# Side-chain swaps in a minibinder for a CGGC domain-containing protein

The target is a CGGC domain-containing protein from Desulfovibrionaceae.

Target sequence: MVSIGIIICARYGNCGAGKCFRALRERRGGFARYAAEQSASIVGFASCGGCPGGNVEYVPAEFIKNGATVVHLATGLVVGYPPCPHLSHFKTFIESQYNLPVVVGTHPIPLNYFNAHRKLPFWADSNMAAAAEALLQEAPDVMAAYD

Starting minibinder: GRERRKFRRAAKKILDRAQRMVDSGVSAQEIFETGFAPLFRLEKRYYYPGFISEEEMTKVLRRFEKLYFKAKKKEQ

The two are predicted to dock like this:
């Protein structure tokens, strides 16, 4: 059983009306690591609280009370406009302070967003490209389903 | 068409505001924070439904990023 806490970027506060939840059901994006037969559920969902992301210090404690075994940092933190400069810090902080594994990414990158942003200076940042690598393994038709 | 003209007008307002902020010495961080929501609204309203092309949307974003980096360079 994998019990997932999700932290989203406040700039993308509605998670596309549930794209993270659909991506888990479909085992897409950051959730592709979970086999179809593996039981997995979202037990917590919170915002970073706005830049510089103060909620990240507190929300994992509540996730743990809800039985979380992993935290996912949502796609908007990874490839948002601009990418969150604190992404690495959030991951390291949660892992060290709460001893919880952190996975970077939730839903696939929407294809229309990717196409408009992929050649821009913010996208070309090498740290973001590496962080987004797993999310870019999806086929274009899968990414378009998340437009 | 009509939607494309609305897009161009809205994009011009966003870019003109960003340029004025650069000229006034506003920080790169504040310029981006001010521009983010309006730019995302342009994407949702005009680009995602297909009223404007990927190329048109990317051009606006690229111009905005040039202004951001111009301001950032001044801070160094």
């Amino acid at each position: 059983m994998v019990s997932i806490g999700i932290i989203i970027c406040a700039r993308y506060g509605n998670c596309g009306a549930g794209k993270c939840f659909r991506a888990l059901r479909e085992r897409r994006g950051g959730f592709a690591r979970y086999a179809a037969e593996q039981s997995a559920s979202i037990v917590g969902f919170a915002s970073c609280g706005g830049c510089p992301g103060g909620n990240v210090e507190y929300v994992p404690a509540e996730f743990i009370k809800n039985g979380a075994t992993v935290v996912h940092l949502a796609t908007g933190l990874v490839v948002g406009y601009p990418p969150c400069p604190h992404l690495s810090h959030f991951k390291t902080f949660i892992e060290s302070q709460y001893n919880l594994p952190v996975v970077v990414g939730t839903h696939p990158i929407p294809l229309n967003y990717f196409n408009a942003h992929r050649k821009l200076p913010f996208w070309a940042d090498s740290n973001m490209a590496a962080a987004a690598e797993a999310l870019l393994q999806e086929a274009p038709d899968v990414m378009a389903a998340y437009d | 068409g009509r939607e494309r003209r609305k897009f161009r007008r809205a994009a011009k307002k966003i870019l003109d505001r960003a340029q004025r902020m650069v000229d006034s010495g506003v920080s790169a961080q504040e310029i981006f924070e001010t521009g983010f929501a309006p730019l995302f609204r342009l994407e949702k309203r005009y680009y995602y439904p297909g009223f404007i092309s990927e190329e048109e949307m990317t051009k606006v974003l690229r111009r905005f990023e040039k202004l951001y980096f111009k301001a950032k360079k001044k801070e160094q």

Every structure here is computed rather than measured, as is every verdict on whether a swap strengthens binding, weakens it or leaves it alone.

Round 1. We swap the binder's phenylalanine 40 to isoleucine and tyrosine 48 to phenylalanine, and the pair is predicted to stabilize the complex. On the binder's second helix, Phe40 touches only the target's Tyr12, while the branched Ile40 also reaches Arg11 and Tyr81. In the following loop, residue 48 sheds its hydroxyl and shifts from the target's Asn112 to Tyr113. A better nonpolar fit at either site could explain the gain. We keep both swaps.

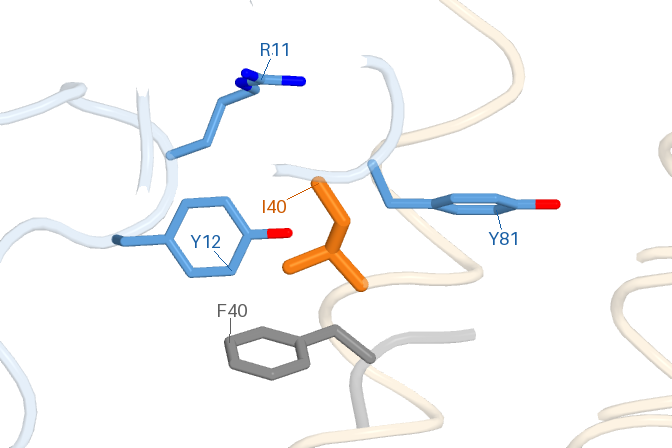
Phenylalanine 40 to isoleucine beside the target's Arg11, Tyr12 and Tyr81, with the old side chain in gray, the new one in orange and target residues in blue. In every panel, a dashed line is a polar contact in that particular model; some don't hold up in repeat predictions, and the text doesn't count them.

Round 2. Alanine 37 to methionine, with phenylalanine 69 to tyrosine, is predicted to be harmless but no real help. Met37 reaches the target's Arg11, where alanine has no steady contact. On the binder's third helix, Tyr69 stays against the target's Pro121 and adds a hydrogen bond to Asp125, but gives up Phe122. The gains and losses may cancel, and neither swap is kept.

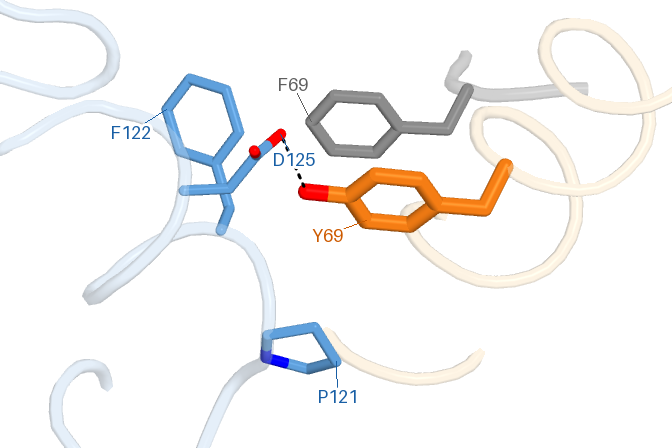
Phenylalanine 69 to tyrosine, with the target's Pro121, Phe122 and Asp125.

Round 3. Next come glutamate 54 to valine and lysine 73 to arginine, which leave predicted binding about the same. Both sit on the third helix. Val54 touches the target's Ala116 as well as Asn115, glutamate's partner, while residue 73 has no lasting contact in either form. The charge at 54 seems dispensable, but the best design so far stays unchanged.

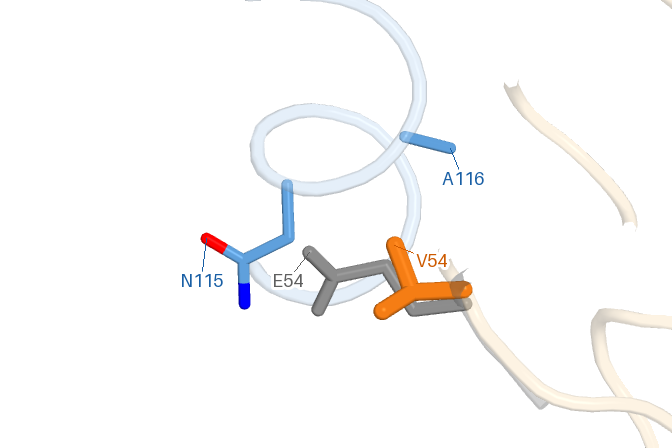
Glutamate 54 to valine, next to the target's Asn115 and Ala116.

Round 4. With phenylalanine 36 to valine and alanine 37 to methionine, the design is predicted to bind better. Phe36 lies against the target's Tyr81, Pro82 and Phe122, and the smaller valine retains only Pro82. Met37 again extends to Arg11. Perhaps the ring crowds this patch, or perhaps methionine pays off in this new setting; neither swap is tested alone. Both go forward.

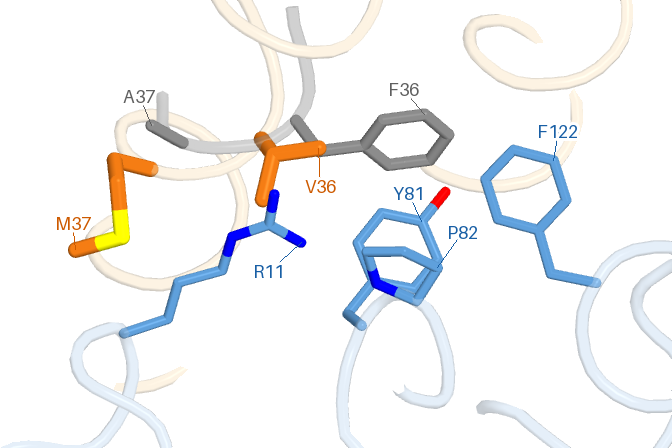
Phenylalanine 36 to valine and alanine 37 to methionine, with the target's Arg11, Tyr81, Pro82 and Phe122.

Round 5. Phenylalanine 32 to valine and leucine 61 to tryptophan are together predicted to destabilize the complex severely. Val32, on the second helix, holds the target's Pro82 but falls short of Phe122. Trp61, on the third, keeps leucine's contacts with Tyr81, His117 and Leu120 and even hydrogen bonds to His117. However, the binder's Ile40 loses Tyr81, so the large ring may be disturbing the packing around it. Either swap could be costly, and we drop both.

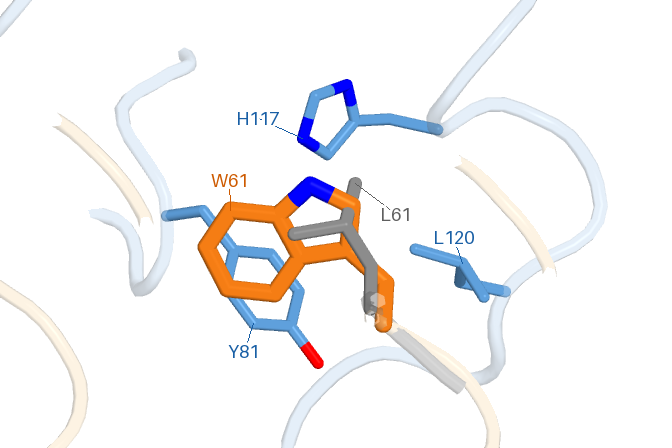
Leucine 61 to tryptophan, among the target's Tyr81, His117 and Leu120.

Round 6. A single swap, arginine 62 to glutamate, is predicted to be harmful. From the third helix, Arg62 donates a hydrogen bond to the backbone of the target's Lys119 and rests on Leu120. Glutamate is shorter and cannot donate to a backbone carbonyl, and it only grazes Leu120. Those losses probably explain the result, so arginine stays.

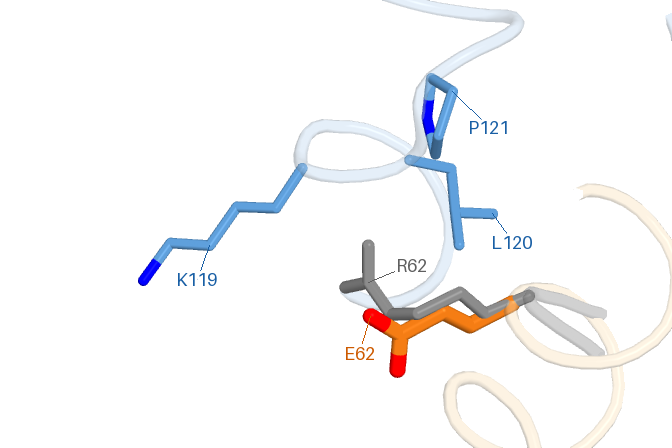
Arginine 62 to glutamate, near the target's Lys119, Leu120 and Pro121.

Round 7. We try glutamate 43 to arginine with glutamate 54 to tyrosine, and the variant is predicted to bind far worse. Glu43, on the second helix, hydrogen bonds to the target's His117 and leans on Tyr113, while Glu54 by now touches both Asn115 and Ala116. The variant cannot be placed reliably, so we have no new contacts to read. Reversing the charge beside His117 is a plausible cause, though tyrosine's bulk could contribute. We keep neither.

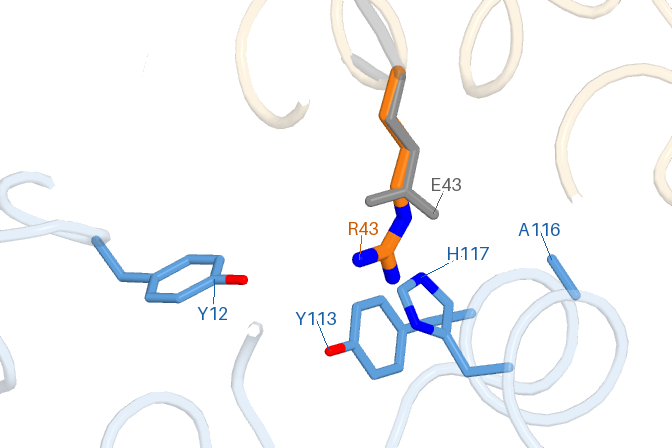
Glutamate 43 to arginine, with the variant laid onto the earlier design's pose beside the target's Tyr12, Tyr113, Ala116 and His117.

Round 8. Tyrosine 47 to histidine, paired with phenylalanine 48 to tyrosine, is predicted to destabilize the complex. At the end of the second helix, His47 preserves tyrosine's hydrogen bond to the target's Asn112 backbone and its packing with Asn112 and Ala116. Tyr48 stays on Tyr113 and trades packing against Asn112 for a backbone hydrogen bond. Such similar contacts explain little, and the earlier rings remain.

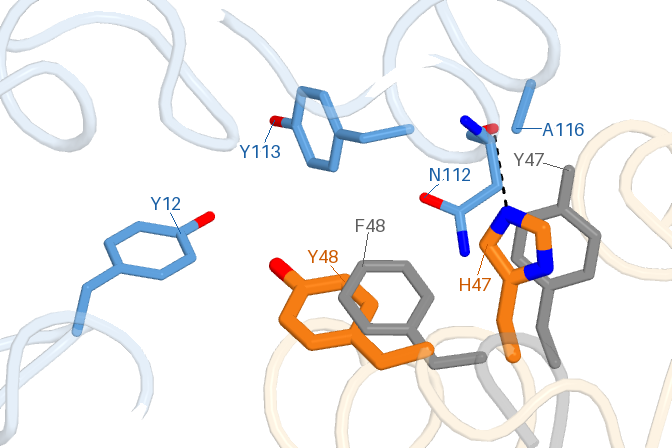
Tyrosine 47 to histidine and phenylalanine 48 to tyrosine, with the target's Tyr12, Asn112, Tyr113 and Ala116.

Round 9. Now glutamate 65 goes to asparagine and phenylalanine 69 to leucine, a combination predicted to be very harmful. Glu65, on the third helix, hydrogen bonds to the target's Tyr81 and the backbone of Phe122, and packs against both residues. The shorter asparagine keeps the Tyr81 bond and touches Pro121, but lets go of Phe122. Leu69 loses its steady hold on Pro121 and Phe122. Both swaps thus retreat from Phe122, a likely reason for the drop, and both are discarded.

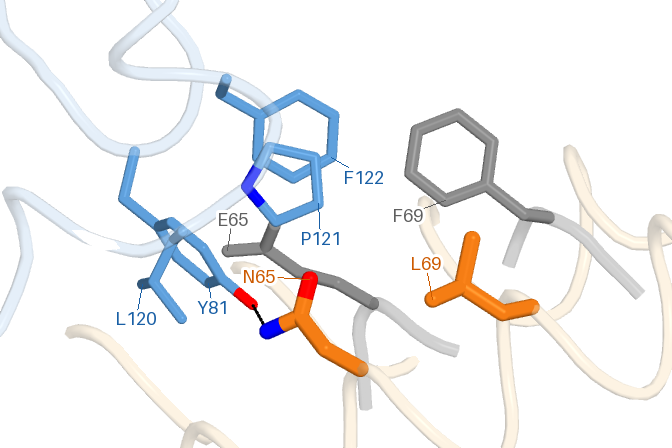
Glutamate 65 to asparagine and phenylalanine 69 to leucine, with the target's Tyr81, Leu120, Pro121 and Phe122.

Round 10. The design carrying glutamate 54 to valine and tyrosine 68 to alanine is predicted to bind worse. Val54 matches glutamate's contacts with the target's Asn115 and Ala116. Alanine at 68, on the third helix, removes a ring that lies against Phe122. Since Val54 appears tolerated in round 3, the missing ring is the likelier cause. Neither swap is adopted.

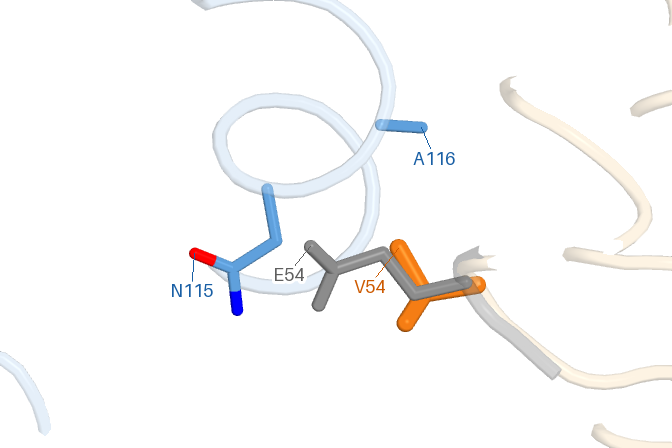
Glutamate 54 to valine, beside the target's Asn115 and Ala116.

Round 11. Lysine 44 to glycine, on its own, is predicted to destabilize the complex. Lys44 lies along the target's Tyr12, and glycine has no side chain to take its place. Glycine also tends to loosen a helix, here the binder's second. Either effect could outweigh a new contact between the binder's Val36 and the target's Tyr81. We retain lysine.

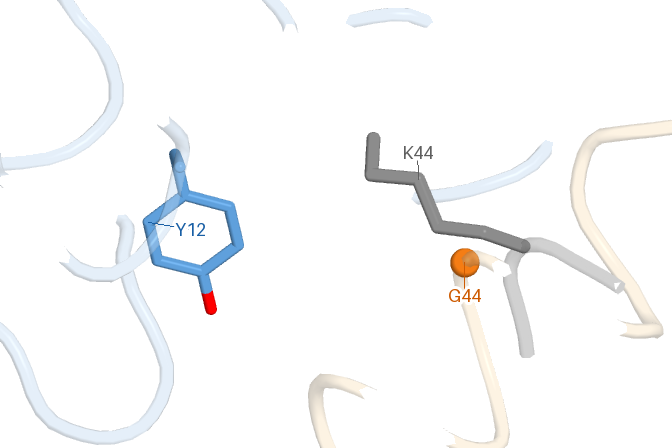
Lysine 44 to glycine, with the target's Tyr12.

Round 12. We change isoleucine 40 to valine and glutamate 65 to tyrosine, and the complex is predicted to be much less stable. No trustworthy pose emerges. Valine shortens a side chain that spans the target's Arg11, Tyr12 and Tyr81, and tyrosine replaces the carboxylate bridging Tyr81 and the Phe122 backbone. Both positions border Tyr81, so we may be disturbing it from both sides. The best design so far stands.

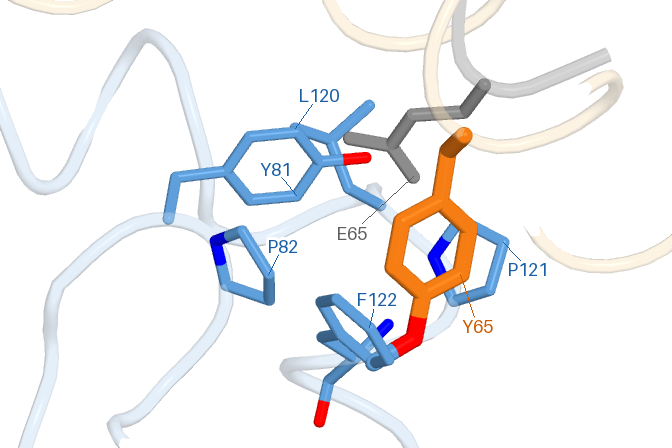
Glutamate 65 to tyrosine, with the target's Tyr81, Pro82, Leu120, Pro121 and Phe122.

Round 13. Swapping methionine 37 to tryptophan is predicted to be harmful. Both side chains touch the target's Arg11, and the binder's Val36 picks up Tyr81, so the contacts do not account for the loss. A slim, flexible chain may simply fit beside the arginine more easily than a broad, rigid ring. Methionine stays.

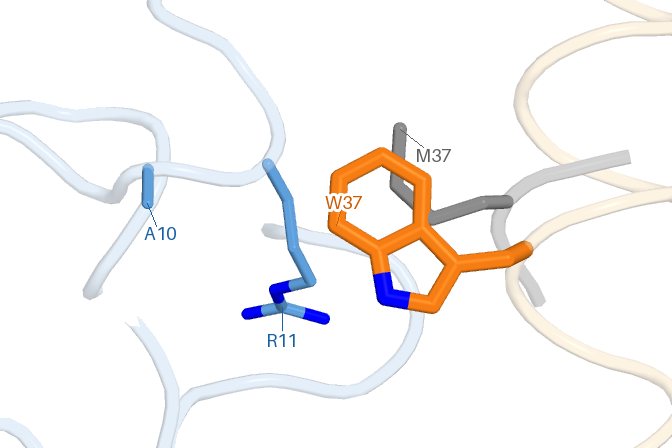
Methionine 37 to tryptophan, near the target's Ala10 and Arg11.

Round 14. Valine 36 to lysine, along with phenylalanine 48 to tyrosine, is predicted to destabilize the complex strongly. Lys36 abandons the target's Pro82 and merely brushes Cys51 and Tyr81, while Tyr48 keeps Tyr113 but loses Asn112. A positive charge probably suits this nonpolar patch poorly, especially with the target's Arg11 nearby. Tyr48 also appears in the weaker design of round 8, so it may share the cost. We take neither.

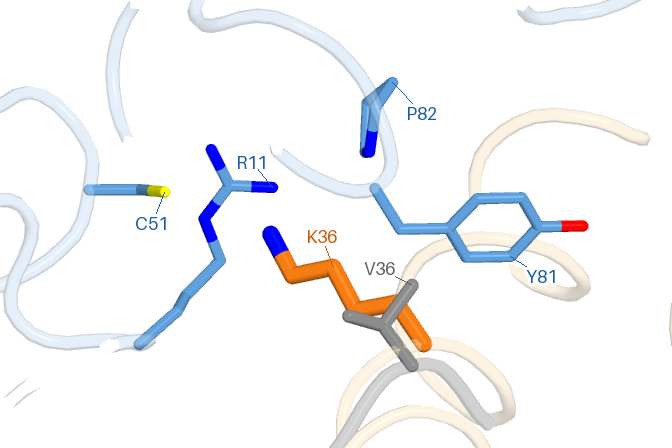
Valine 36 to lysine, with the target's Arg11, Cys51, Tyr81 and Pro82.

Round 15. With isoleucine 31 to valine and isoleucine 40 to histidine, the binder is predicted to bind worse. Residue 31, on the second helix, has no steady target contact either way. His40 touches only Tyr12, giving up Arg11 and Tyr81, and the binder's Glu43 and Lys44 lose packing too. This echoes the starting Phe40 and suggests that a flat ring fits here less well than isoleucine. Both isoleucines remain.

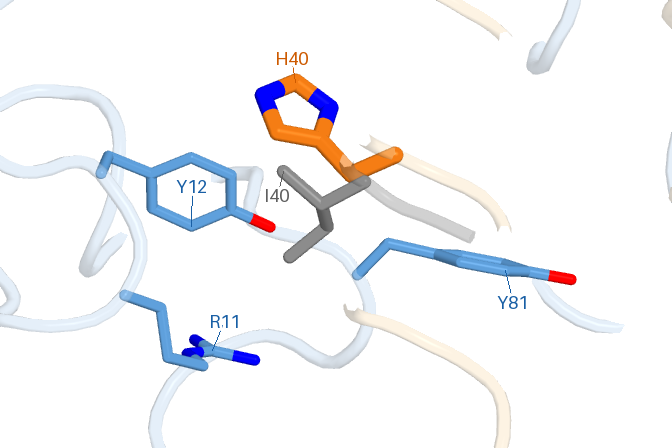
Isoleucine 40 to histidine, facing the target's Arg11, Tyr12 and Tyr81.

Round 16. Glutamate 54 to leucine plus glutamate 65 to phenylalanine is predicted to be severely harmful. Leu54 keeps the target's Asn115 and Ala116. Phe65 nestles against Tyr81, Leu120 and Phe122, but cannot make glutamate's hydrogen bonds. Every replacement of Glu65 that we have seen comes with a large loss, though always alongside another swap. I infer that this site wants its polar bridge despite the surrounding rings. The pair is set aside.

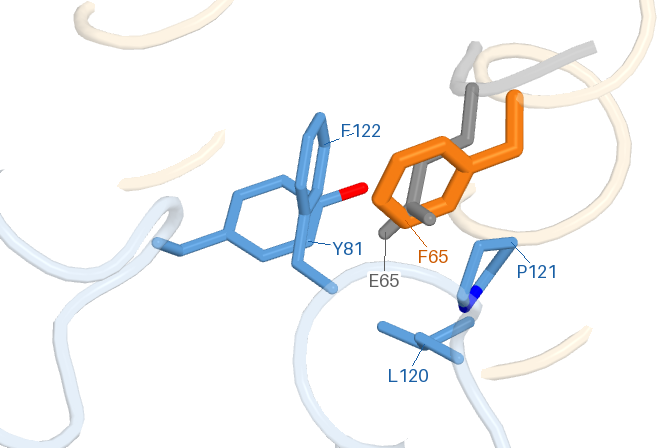
Glutamate 65 to phenylalanine, among the target's Tyr81, Leu120, Pro121 and Phe122.

Round 17. We swap leucine 61 to methionine and tyrosine 68 to tryptophan, and the result is predicted to bind much worse. Met61 holds the target's His117 and Leu120 but loses Tyr81, and the neighboring binder residue Arg62 slips off Leu120. Trp68 still touches Phe122, with no new partner for its extra bulk. Taken with round 5, this suggests that leucine's compact shape matters, although position 61 is never changed alone. Neither swap survives.

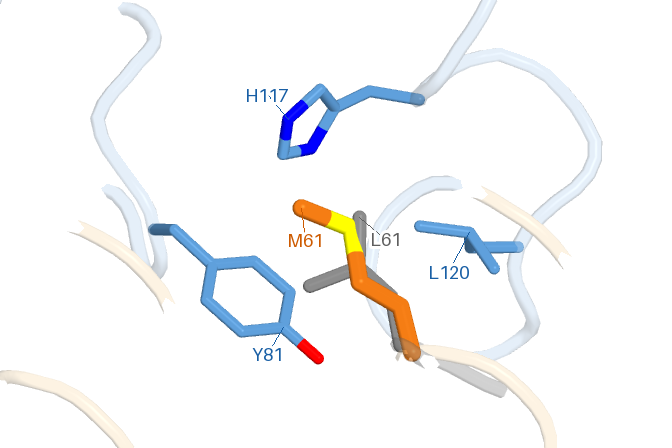
Leucine 61 to methionine, with the target's Tyr81, His117 and Leu120.

Round 18. Glutamate 43 to asparagine and arginine 62 to asparagine are jointly predicted to destabilize the complex sharply. Asn43 hardly reaches the target's Tyr113 and His117, and the hydrogen bond to His117 disappears. Asn62 still meets Leu120 but no longer bonds to the Lys119 backbone. Asparagine is polar, yet apparently too short for either job, so the longer residues stay.

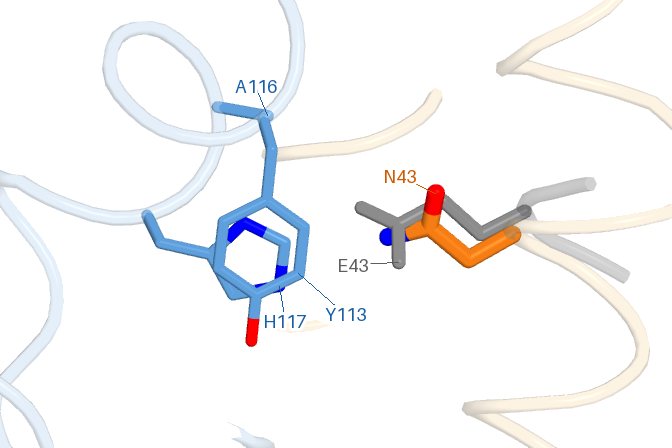
Glutamate 43 to asparagine, near the target's Tyr113, Ala116 and His117.

Round 19. Phenylalanine 32 to leucine, made alone, is predicted to stabilize the complex. Leucine touches the target's Pro82 and Phe122 just as phenylalanine does, so the contacts offer no direct explanation. It may fit with less crowding while still reaching Phe122, which the valine of round 5 misses. We keep it.

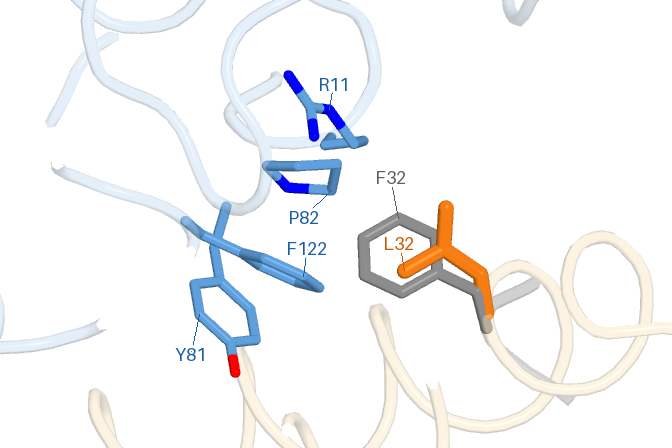
Phenylalanine 32 to leucine, with the target's Arg11, Tyr81, Pro82 and Phe122.

The best design overall combines Leu32, Val36, Met37, Ile40 and Phe48. It is predicted to bind far better than the starting design, and its interface is modelled with confidence.

Final minibinder: GRERRKFRRAAKKILDRAQRMVDSGVSAQEILETGVMPLIRLEKRYYFPGFISEEEMTKVLRRFEKLYFKAKKKEQ

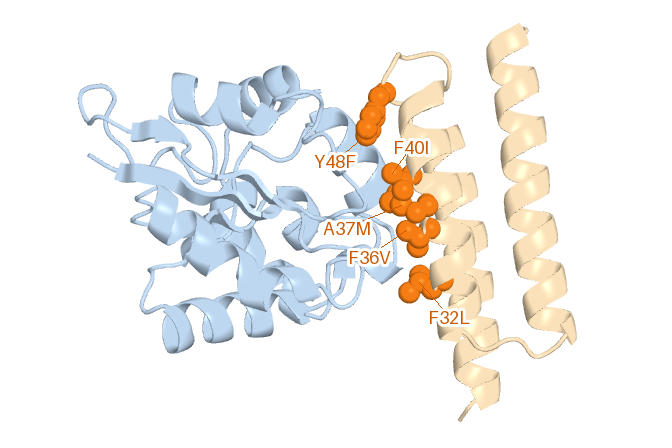
The whole final complex, with the target in pale blue, the binder in pale orange and the side chains that differ from the start as orange spheres.

So what does this target want? Along the binder's second helix, the predictions favor nonpolar side chains without rings: Leu32 against the target's Pro82 and Phe122, Val36 against Tyr81 and Pro82, Met37 against Arg11, and Ile40 across Arg11, Tyr12 and Tyr81. On the third helix, they favor leucine at 61, fitted among Tyr81, His117 and Leu120. Rings are preferred elsewhere, with the binder's Tyr47 and Phe48 near the target's Asn112, and its Tyr68 and Phe69 on Phe122.

The predictions also favor polar side chains long enough to reach their partners: the binder's Glu43 to the target's His117, Arg62 to the Lys119 backbone, and Glu65 to Tyr81 and the Phe122 backbone. The binder's Thr58 bonds to the target's Ala116 backbone but is never varied, and position 54 appears to accept glutamate or valine.

Many of these preferences rest on paired swaps, so they are less certain than those at 32, 37, 44 and 62, where single swaps support them. With that caution, the predictions favor avoiding tryptophan at 37, 61 or 68, lysine at 36, histidine at 40, glycine at 44 and alanine at 68, along with any swap that gives up the hydrogen bonds made by 43, 62 or 65.